Mutations in a minibinder against an actinomycete nucleoid-associated protein

The target is a nucleoid-associated protein from Actinomycetes.

Target sequence: MTDPYAVPDMDELLAQVRKQTEEVQRIQRTVEAMEIKAHSRQNEVTVTLRGDGRFTSIDIDPRAIREYDARNLSEIVLEAVNAGLQKLAEASSAKFAPVIAAAKDV

Starting binder: SRAEKIEELKKQLRKLHKILKKLMKMGLTPALIMMAAIIRKVLRKILKQVEDSGDPDYKEVIKLLKKVIKVLNKMVN

Computed backbone of the complex, before any changes:
Amino acid sequence: MTDPYAVPDMDELLAQVRKQTEEVQRIQRTVEAMEIKAHSRQNEVTVTLRGDGRFTSIDIDPRAIREYDARNLSEIVLEAVNAGLQKLAEASSAKFAPVIAAAKDV
Amino acid sequence: SRAEKIEELKKQLRKLHKILKKLMKMGLTPALIMMAAIIRKVLRKILKQVEDSGDPDYKEVIKLLKKVIKVLNKMVN
């Protein structure tokens, strides 16, 4: 039976803390490096966003500006934005799945 | 040596604290919140073990562990 007053091996404590730090650091770098590009259904609008959810560009096809009024174009922009957010959610889930699975073994 | 390992443990905890604060400011996804909860569980076990030892050499380690857990509490809640 485990002695309630015994301190775990220092090497094991350090290894556990290093493991958590390294995993969090890996996640930080993955999120900072993540770039998502998404577009409206007919590629009228393309958006780019980073792993932290910050949009960095919106590119609108000049033909769309000529073809659509402001209301319709705004809806097409929202379509691209929502597609970008969905892709970010999916990419983030894929990146974190191994960490969640590894933690269940603890 | 024991002293060197304690200093390395403090260094790792300070690093972990810094990175988690950064992640918290970037926006919290459900996956990140789950990760935070898992890390918090591990660190709470370590904190209890170190506190139960009663060893004064771990005084600063205990303070750092509590700081990290405080950030994780904010991320989960």

All structures and binding effects here are computed rather than measured, and these predictions may be mistaken.

1. Leu16, in the binder's first helix, rests against the target's Thr21 and Val24. What happens when L16Q puts a polar amide in its place? Prediction: binding is greatly improved over the start. Gln16 hydrogen-bonds to target Thr21 and the backbone of Val17, and lies against Gln20, while binder Gln12 gains a hydrogen bond to Thr21. The amide probably satisfies polar groups that leucine could only cover. This variant becomes the incumbent, the best design so far, on which the next mutation is made and against which it is judged.

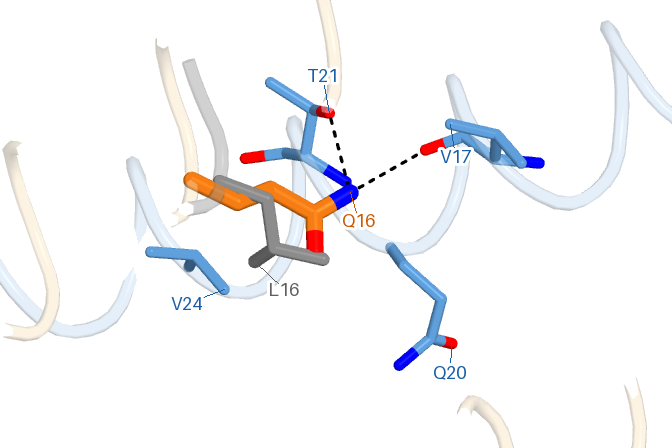
L16Q, with the old side chain in gray, the new one in orange, and target Val17, Gln20, Thr21 and Val24 in blue. Throughout, dashed lines are the polar contacts of just the one model drawn; the text goes by what most predictions agree on, which may be fewer bonds.

2. One turn earlier, binder Gln12 touches target Val17, Arg18 and Thr21, with hydrogen bonds to the last. How does the nonpolar replacement Q12M compare? Prediction: binding is essentially unchanged, and Gln12 stays. Methionine meets the same residues without the hydrogen bonds, and extra packing by binder Lys5, Lys15 and Gln16 may make up the difference.

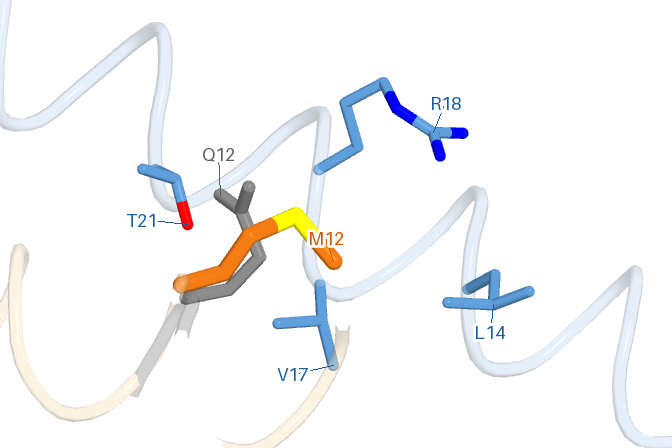
Q12M beside target Val17, Arg18 and Thr21.

3. Ile19, further along the binder's first helix, sits against target Val24, Gln25 and Gln28. What does the longer, unbranched side chain of I19M do? Prediction: it reduces binding, so Ile19 is kept. Methionine has the same partners, but in the second helix binder Leu43 loses target Gln20 and binder Ile46 loses target Val17. Isoleucine's compact shape may let both helices sit closer to the target.

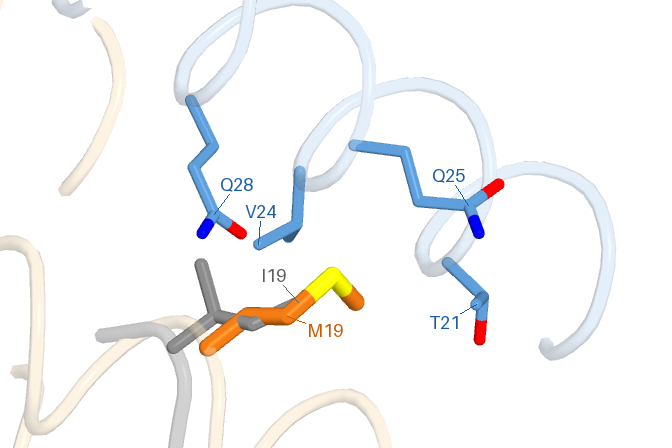
I19M among target Val24, Gln25 and Gln28.

4. The next binder residue, Leu20, also touches target Val24. What follows when L20R introduces a positive charge? Prediction: binding is reduced, and the incumbent stands. Arginine still reaches Val24 but gains no salt bridge to the target, and binder Ile39 and Val42 lose hold of target Val24 and Gln20, respectively. A long, charged side chain probably disturbs the packing around this nonpolar spot.

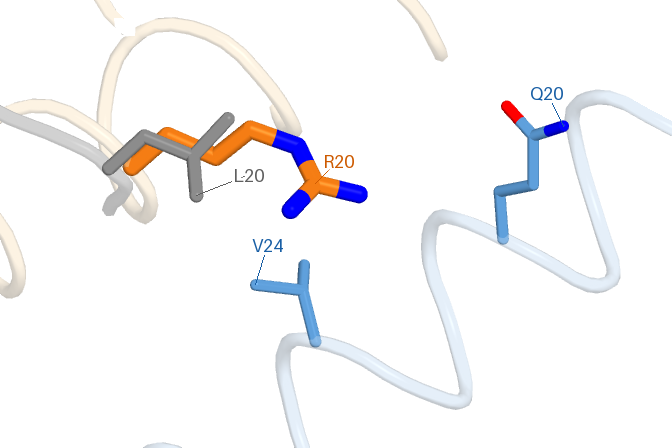
L20R with target Gln20 and Val24.

5. Early in the binder's second helix, Ala31 faces target Ser92, Ser93 and Phe96. How does the site respond to the added bulk of A31L? Prediction: binding is reduced, and alanine remains. Leucine touches Ser92 and Phe96 but not Ser93. In the binder's loop, Gly27 loses its backbone hydrogen bond with target Asp52, and Thr29 its hydrogen bond to target Ser92. The larger residue seems to wedge the loop away.

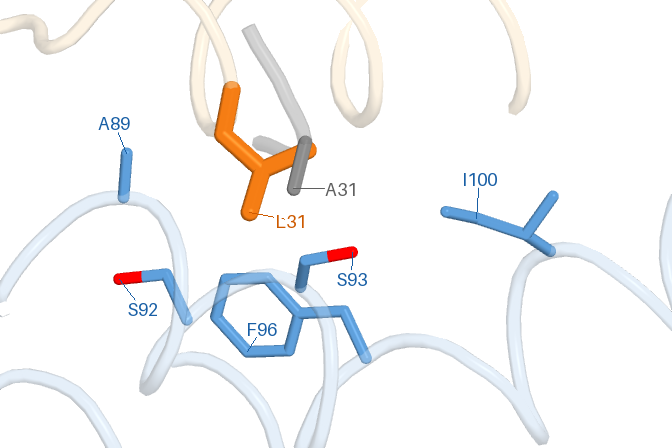
A31L facing target Ser92, Ser93 and Phe96.

6. Within that binder loop, Met26 leans on target Asp52. What comes of removing its side chain with M26G? Prediction: binding is improved, and the incumbent becomes L16Q/M26G. Glycine only grazes Asp52, so the contacts do not explain the gain. One possibility is that its freer backbone lets the loop settle with less strain.

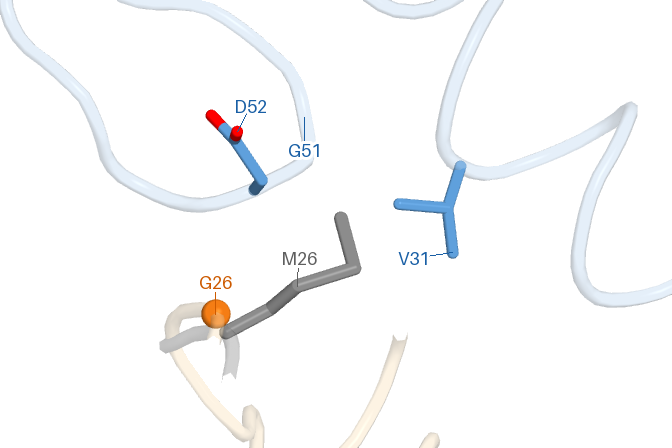
M26G near target Val31, Gly51 and Asp52.

7. Back in the first helix, binder Leu9 meets a nonpolar patch formed by target Leu13, Leu14 and Val17. Does shortening it with L9V make a difference? Prediction: binding is about unchanged, and Leu9 is retained. Valine reaches the same residues, which suggests that either aliphatic side chain covers the patch adequately.

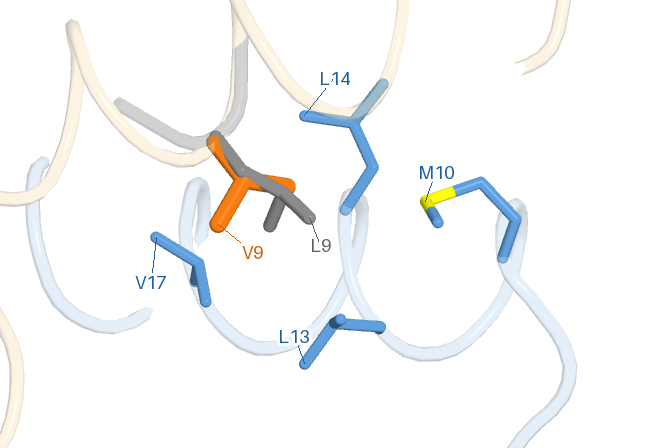
L9V against target Leu13, Leu14 and Val17.

8. Binder Ala31 still lies against target Ser92, Ser93 and Phe96. What if A31Q offers the serines a polar partner? Prediction: binding is greatly reduced, and the mutation is dropped. Glutamine keeps those neighbors and does hydrogen-bond to Ser92. However, binder Thr29 loses its packing against Ser92, binder Lys22 its salt bridge with target Glu32, and binder Gln12 its backbone hydrogen bond to target Thr21. As in step 5, size is the likely problem, and a new hydrogen bond need not repay the disruption caused by fitting it in.

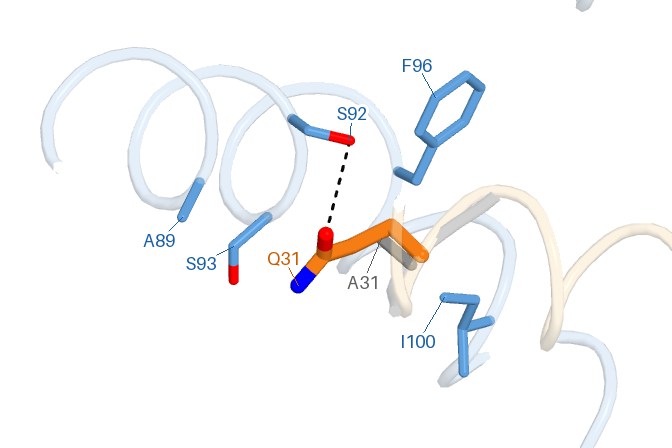
A31Q with target Ser92, Ser93 and Phe96.

9. Met35, a turn along the binder's second helix, spans target Ile27, Phe96, Val99 and Ile100. What is the effect of trimming it to a methyl group with M35A? Prediction: reduced binding, so Met35 stays. Alanine keeps only Ile27, and although binder Leu32 picks up target Phe96, binder Ala31 loses Ser93. Methionine's length probably fills a hydrophobic space between target helices that alanine leaves open.

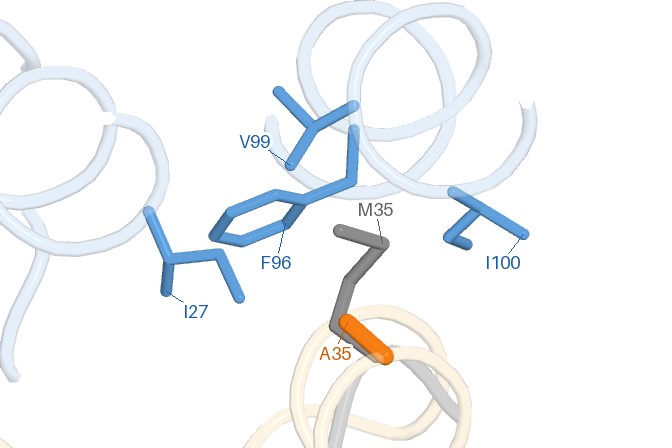
M35A among target Ile27, Phe96, Val99 and Ile100.

10. Another turn on, binder Ile39 contacts target Val24. How does the smaller, more polar residue of I39T fare? Prediction: binding is roughly unchanged, and the incumbent keeps Ile39. Threonine rests against target Gln20 instead, perhaps exchanging one modest contact for another of similar worth.

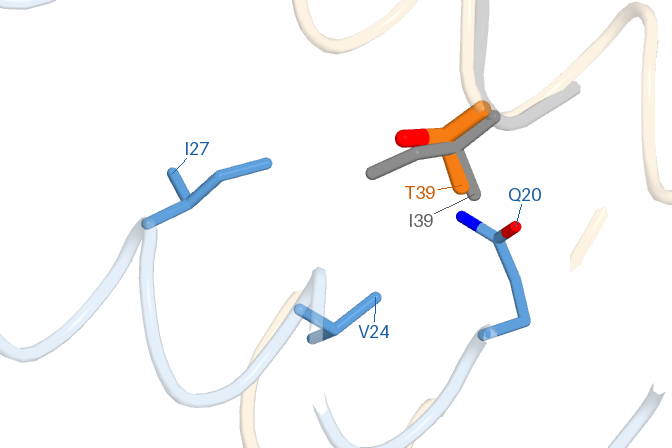
I39T near target Gln20, Val24 and Ile27.

11. Tyr58, in a later binder loop, lies on target Met10 and Leu13. Y58F removes its hydroxyl; with what result? Prediction: binding is effectively unchanged, and Tyr58 remains. Phenylalanine keeps both partners, though binder Arg2 and Ile6 slip off Met10. The aromatic ring appears sufficient for this contact.

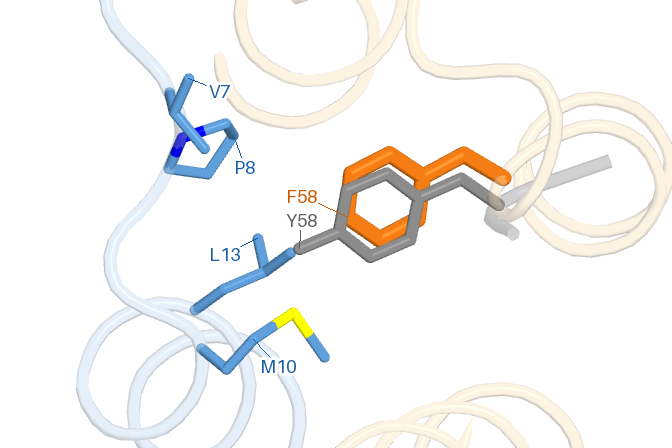
Y58F beside target Met10 and Leu13.

12. Gly27, in the loop between the binder's first and second helices, makes a backbone-to-backbone hydrogen bond with target Asp52. What happens when G27V gives it a side chain? Prediction: binding is improved, making L16Q/M26G/G27V the incumbent. Valine preserves the hydrogen bond and nestles against target Asp52, Gly53 and Leu88. The gain plausibly comes from covering surface that glycine cannot reach.

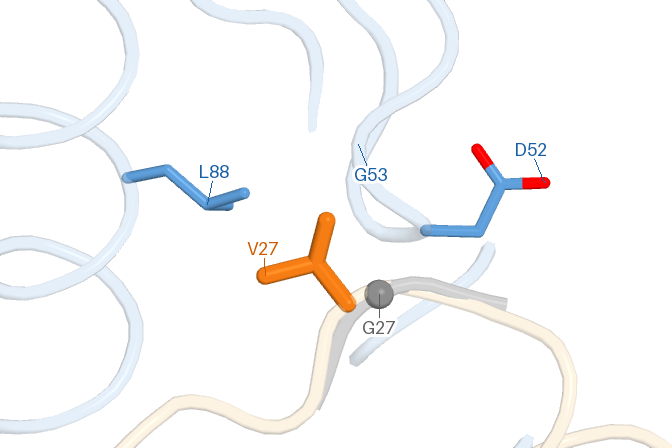
G27V with target Asp52, Gly53 and Leu88.

13. Late in the second helix, binder Gln49 touches Pro8 in a target loop. Does the charge added by Q49K matter? Prediction: binding stays about unchanged, and Gln49 is kept. Lysine also lies against Pro8 and forms no salt bridge with the target, so the contact probably depends little on the side chain's tip.

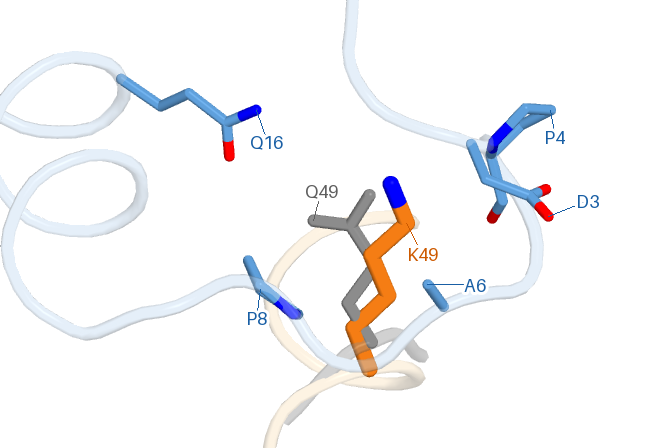
Q49K near target Asp3, Pro4, Ala6, Pro8 and Gln16.

14. Binder Ser53, a turn further along, meets target Val7. What does a large aromatic ring do here, in S53Y? Prediction: it leaves binding essentially unchanged, and serine stays. Tyrosine finds no partner beyond Val7, while binder Arg2 and Gln49 lose target Met10 and Pro8, respectively. There seems to be room for bulk here, but little reward for it.

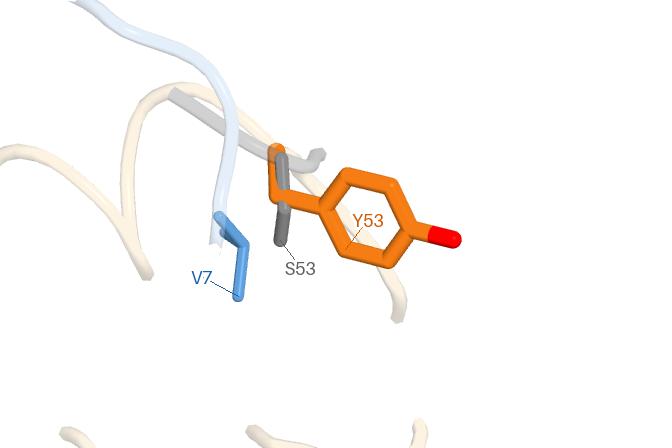
S53Y beside target Val7.

15. The binder's loop now carries Gly26 and Val27, and nearby Ala31 still contacts target Ser92, Ser93 and Phe96. How does A31L behave in this setting? Prediction: binding is greatly reduced, and the incumbent holds. Leucine again gives up Ser93. Binder Val27 and Thr29 both come away from target Leu88, and Thr29 from Ala89 as well. The penalty exceeds that in step 5, perhaps because the loop now has more packing to lose.

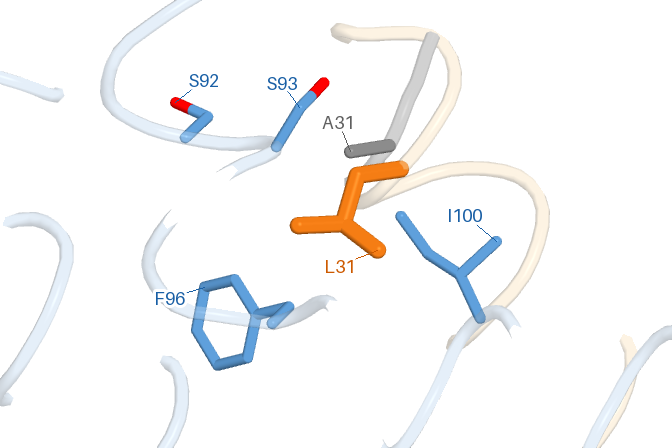
A31L beside target Ser92, Ser93, Phe96 and Ile100.

16. Binder Val27 touches target Asp52, Gly53 and Leu88, its backbone hydrogen-bonded to that of Asp52. What changes with the polar ring of V27H? Prediction: binding is about unchanged, so valine remains. Histidine keeps the hydrogen bond but packs only against Gly53. Valine's exact set of contacts is apparently not required.

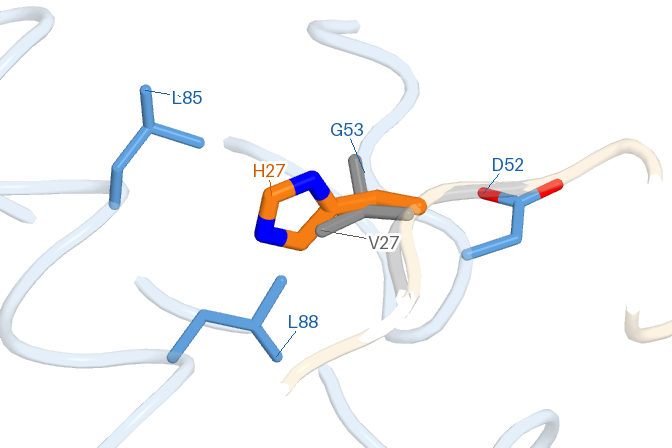
V27H with target Asp52, Gly53, Leu85 and Leu88.

17. And what if V27K puts a long, charged side chain where binder Val27 meets target Asp52, Gly53 and Leu88? Prediction: binding is again essentially unchanged, and Val27 stays. Lysine retains the backbone hydrogen bond and lies along Leu88, without a salt bridge to Asp52. Together, steps 12, 16 and 17 suggest that quite different side chains can serve, provided they reach nearby target surface and leave the backbone pairing intact.

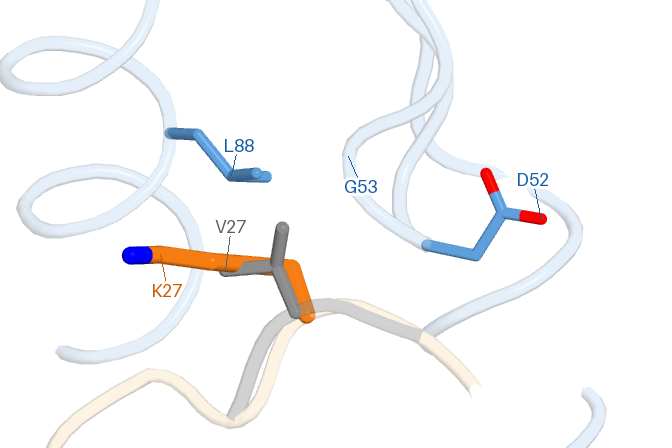
V27K near target Asp52, Gly53 and Leu88.

18. At the start of the first helix, binder Arg2 rests on target Met10. What follows when R2A takes away its charge and most of its length? Prediction: binding is effectively unchanged, and the mutation is not carried forward. Alanine still touches Met10, so arginine's charged end probably contributes little.

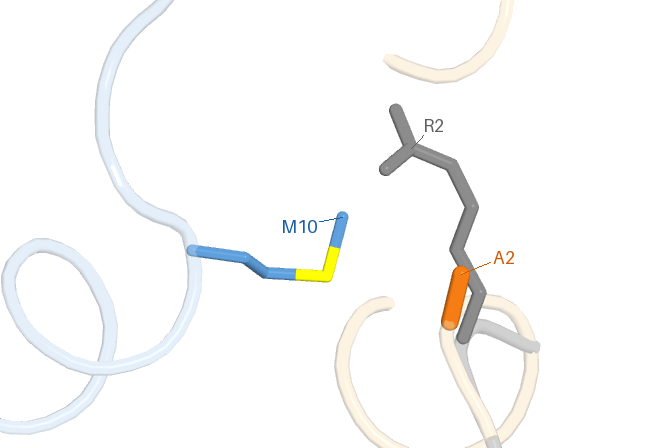
R2A beside target Met10.

19. How does that same contact between binder Arg2 and target Met10 respond to a larger hydrophobic replacement, R2L? Prediction: binding is roughly unchanged, leaving Arg2 in place. Leucine touches Met10, while binder Tyr58 loses target Leu13. With arginine, alanine and leucine faring alike, this position appears undemanding.

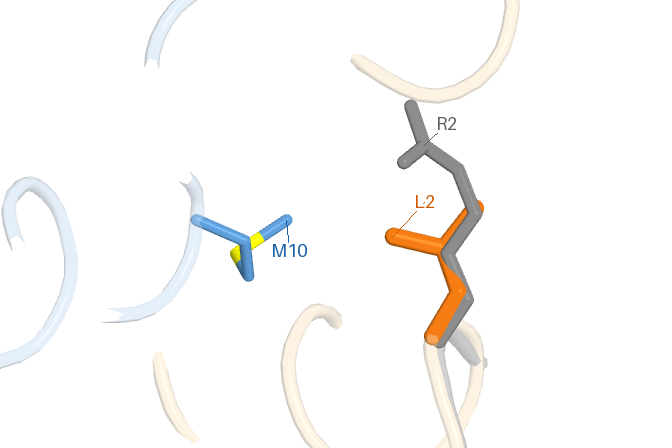
R2L with target Met10.

The best design overall is the last incumbent, L16Q/M26G/G27V, whose predicted binding is greatly improved over the start and whose interface is modelled with confidence.

Final binder: SRAEKIEELKKQLRKQHKILKKLMKGVLTPALIMMAAIIRKVLRKILKQVEDSGDPDYKEVIKLLKKVIKVLNKMVN

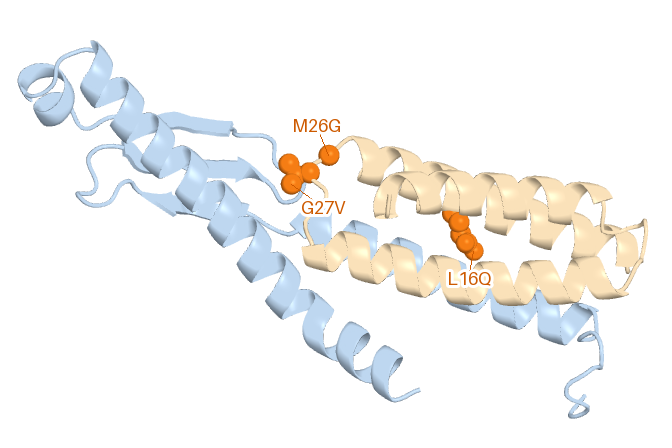
The final complex, with the target in pale blue, the binder in pale orange, and the side chains that differ from the start as orange spheres.

What, then, does this target want from a binder? Along the target helix running from Met10 to Glu32, the predictions favor hydrophobic packing around a polar center. The largest gain comes from glutamine at binder position 16, hydrogen-bonded to target Thr21 and the backbone of Val17. Around it, the binder does well with leucine or valine at 9, isoleucine over methionine at 19, and leucine over arginine at 20. The modelled salt bridges from binder Lys5, Glu8 and Lys22 to target Asp11, Arg18 and Glu32, respectively, accompany this packing, though no step tests them directly.

Toward target Asp52 and the helix bearing Leu88 through Ile100, the predictions favor a close-fitting binder loop. That means glycine at 26, and at 27 a residue such as valine, histidine or lysine that adds side-chain contact while keeping the backbone hydrogen bond. In the binder's second helix they favor a small alanine at 31 and a long, nonpolar methionine at 35. Binder positions 2, 12, 39, 49, 53 and 58 accept the replacements tried with little predicted effect.

The changes to avoid in the binder, on these predictions, are methionine at 19, arginine at 20, cutting Met35 back to alanine and, above all, added bulk at 31, whether polar or nonpolar.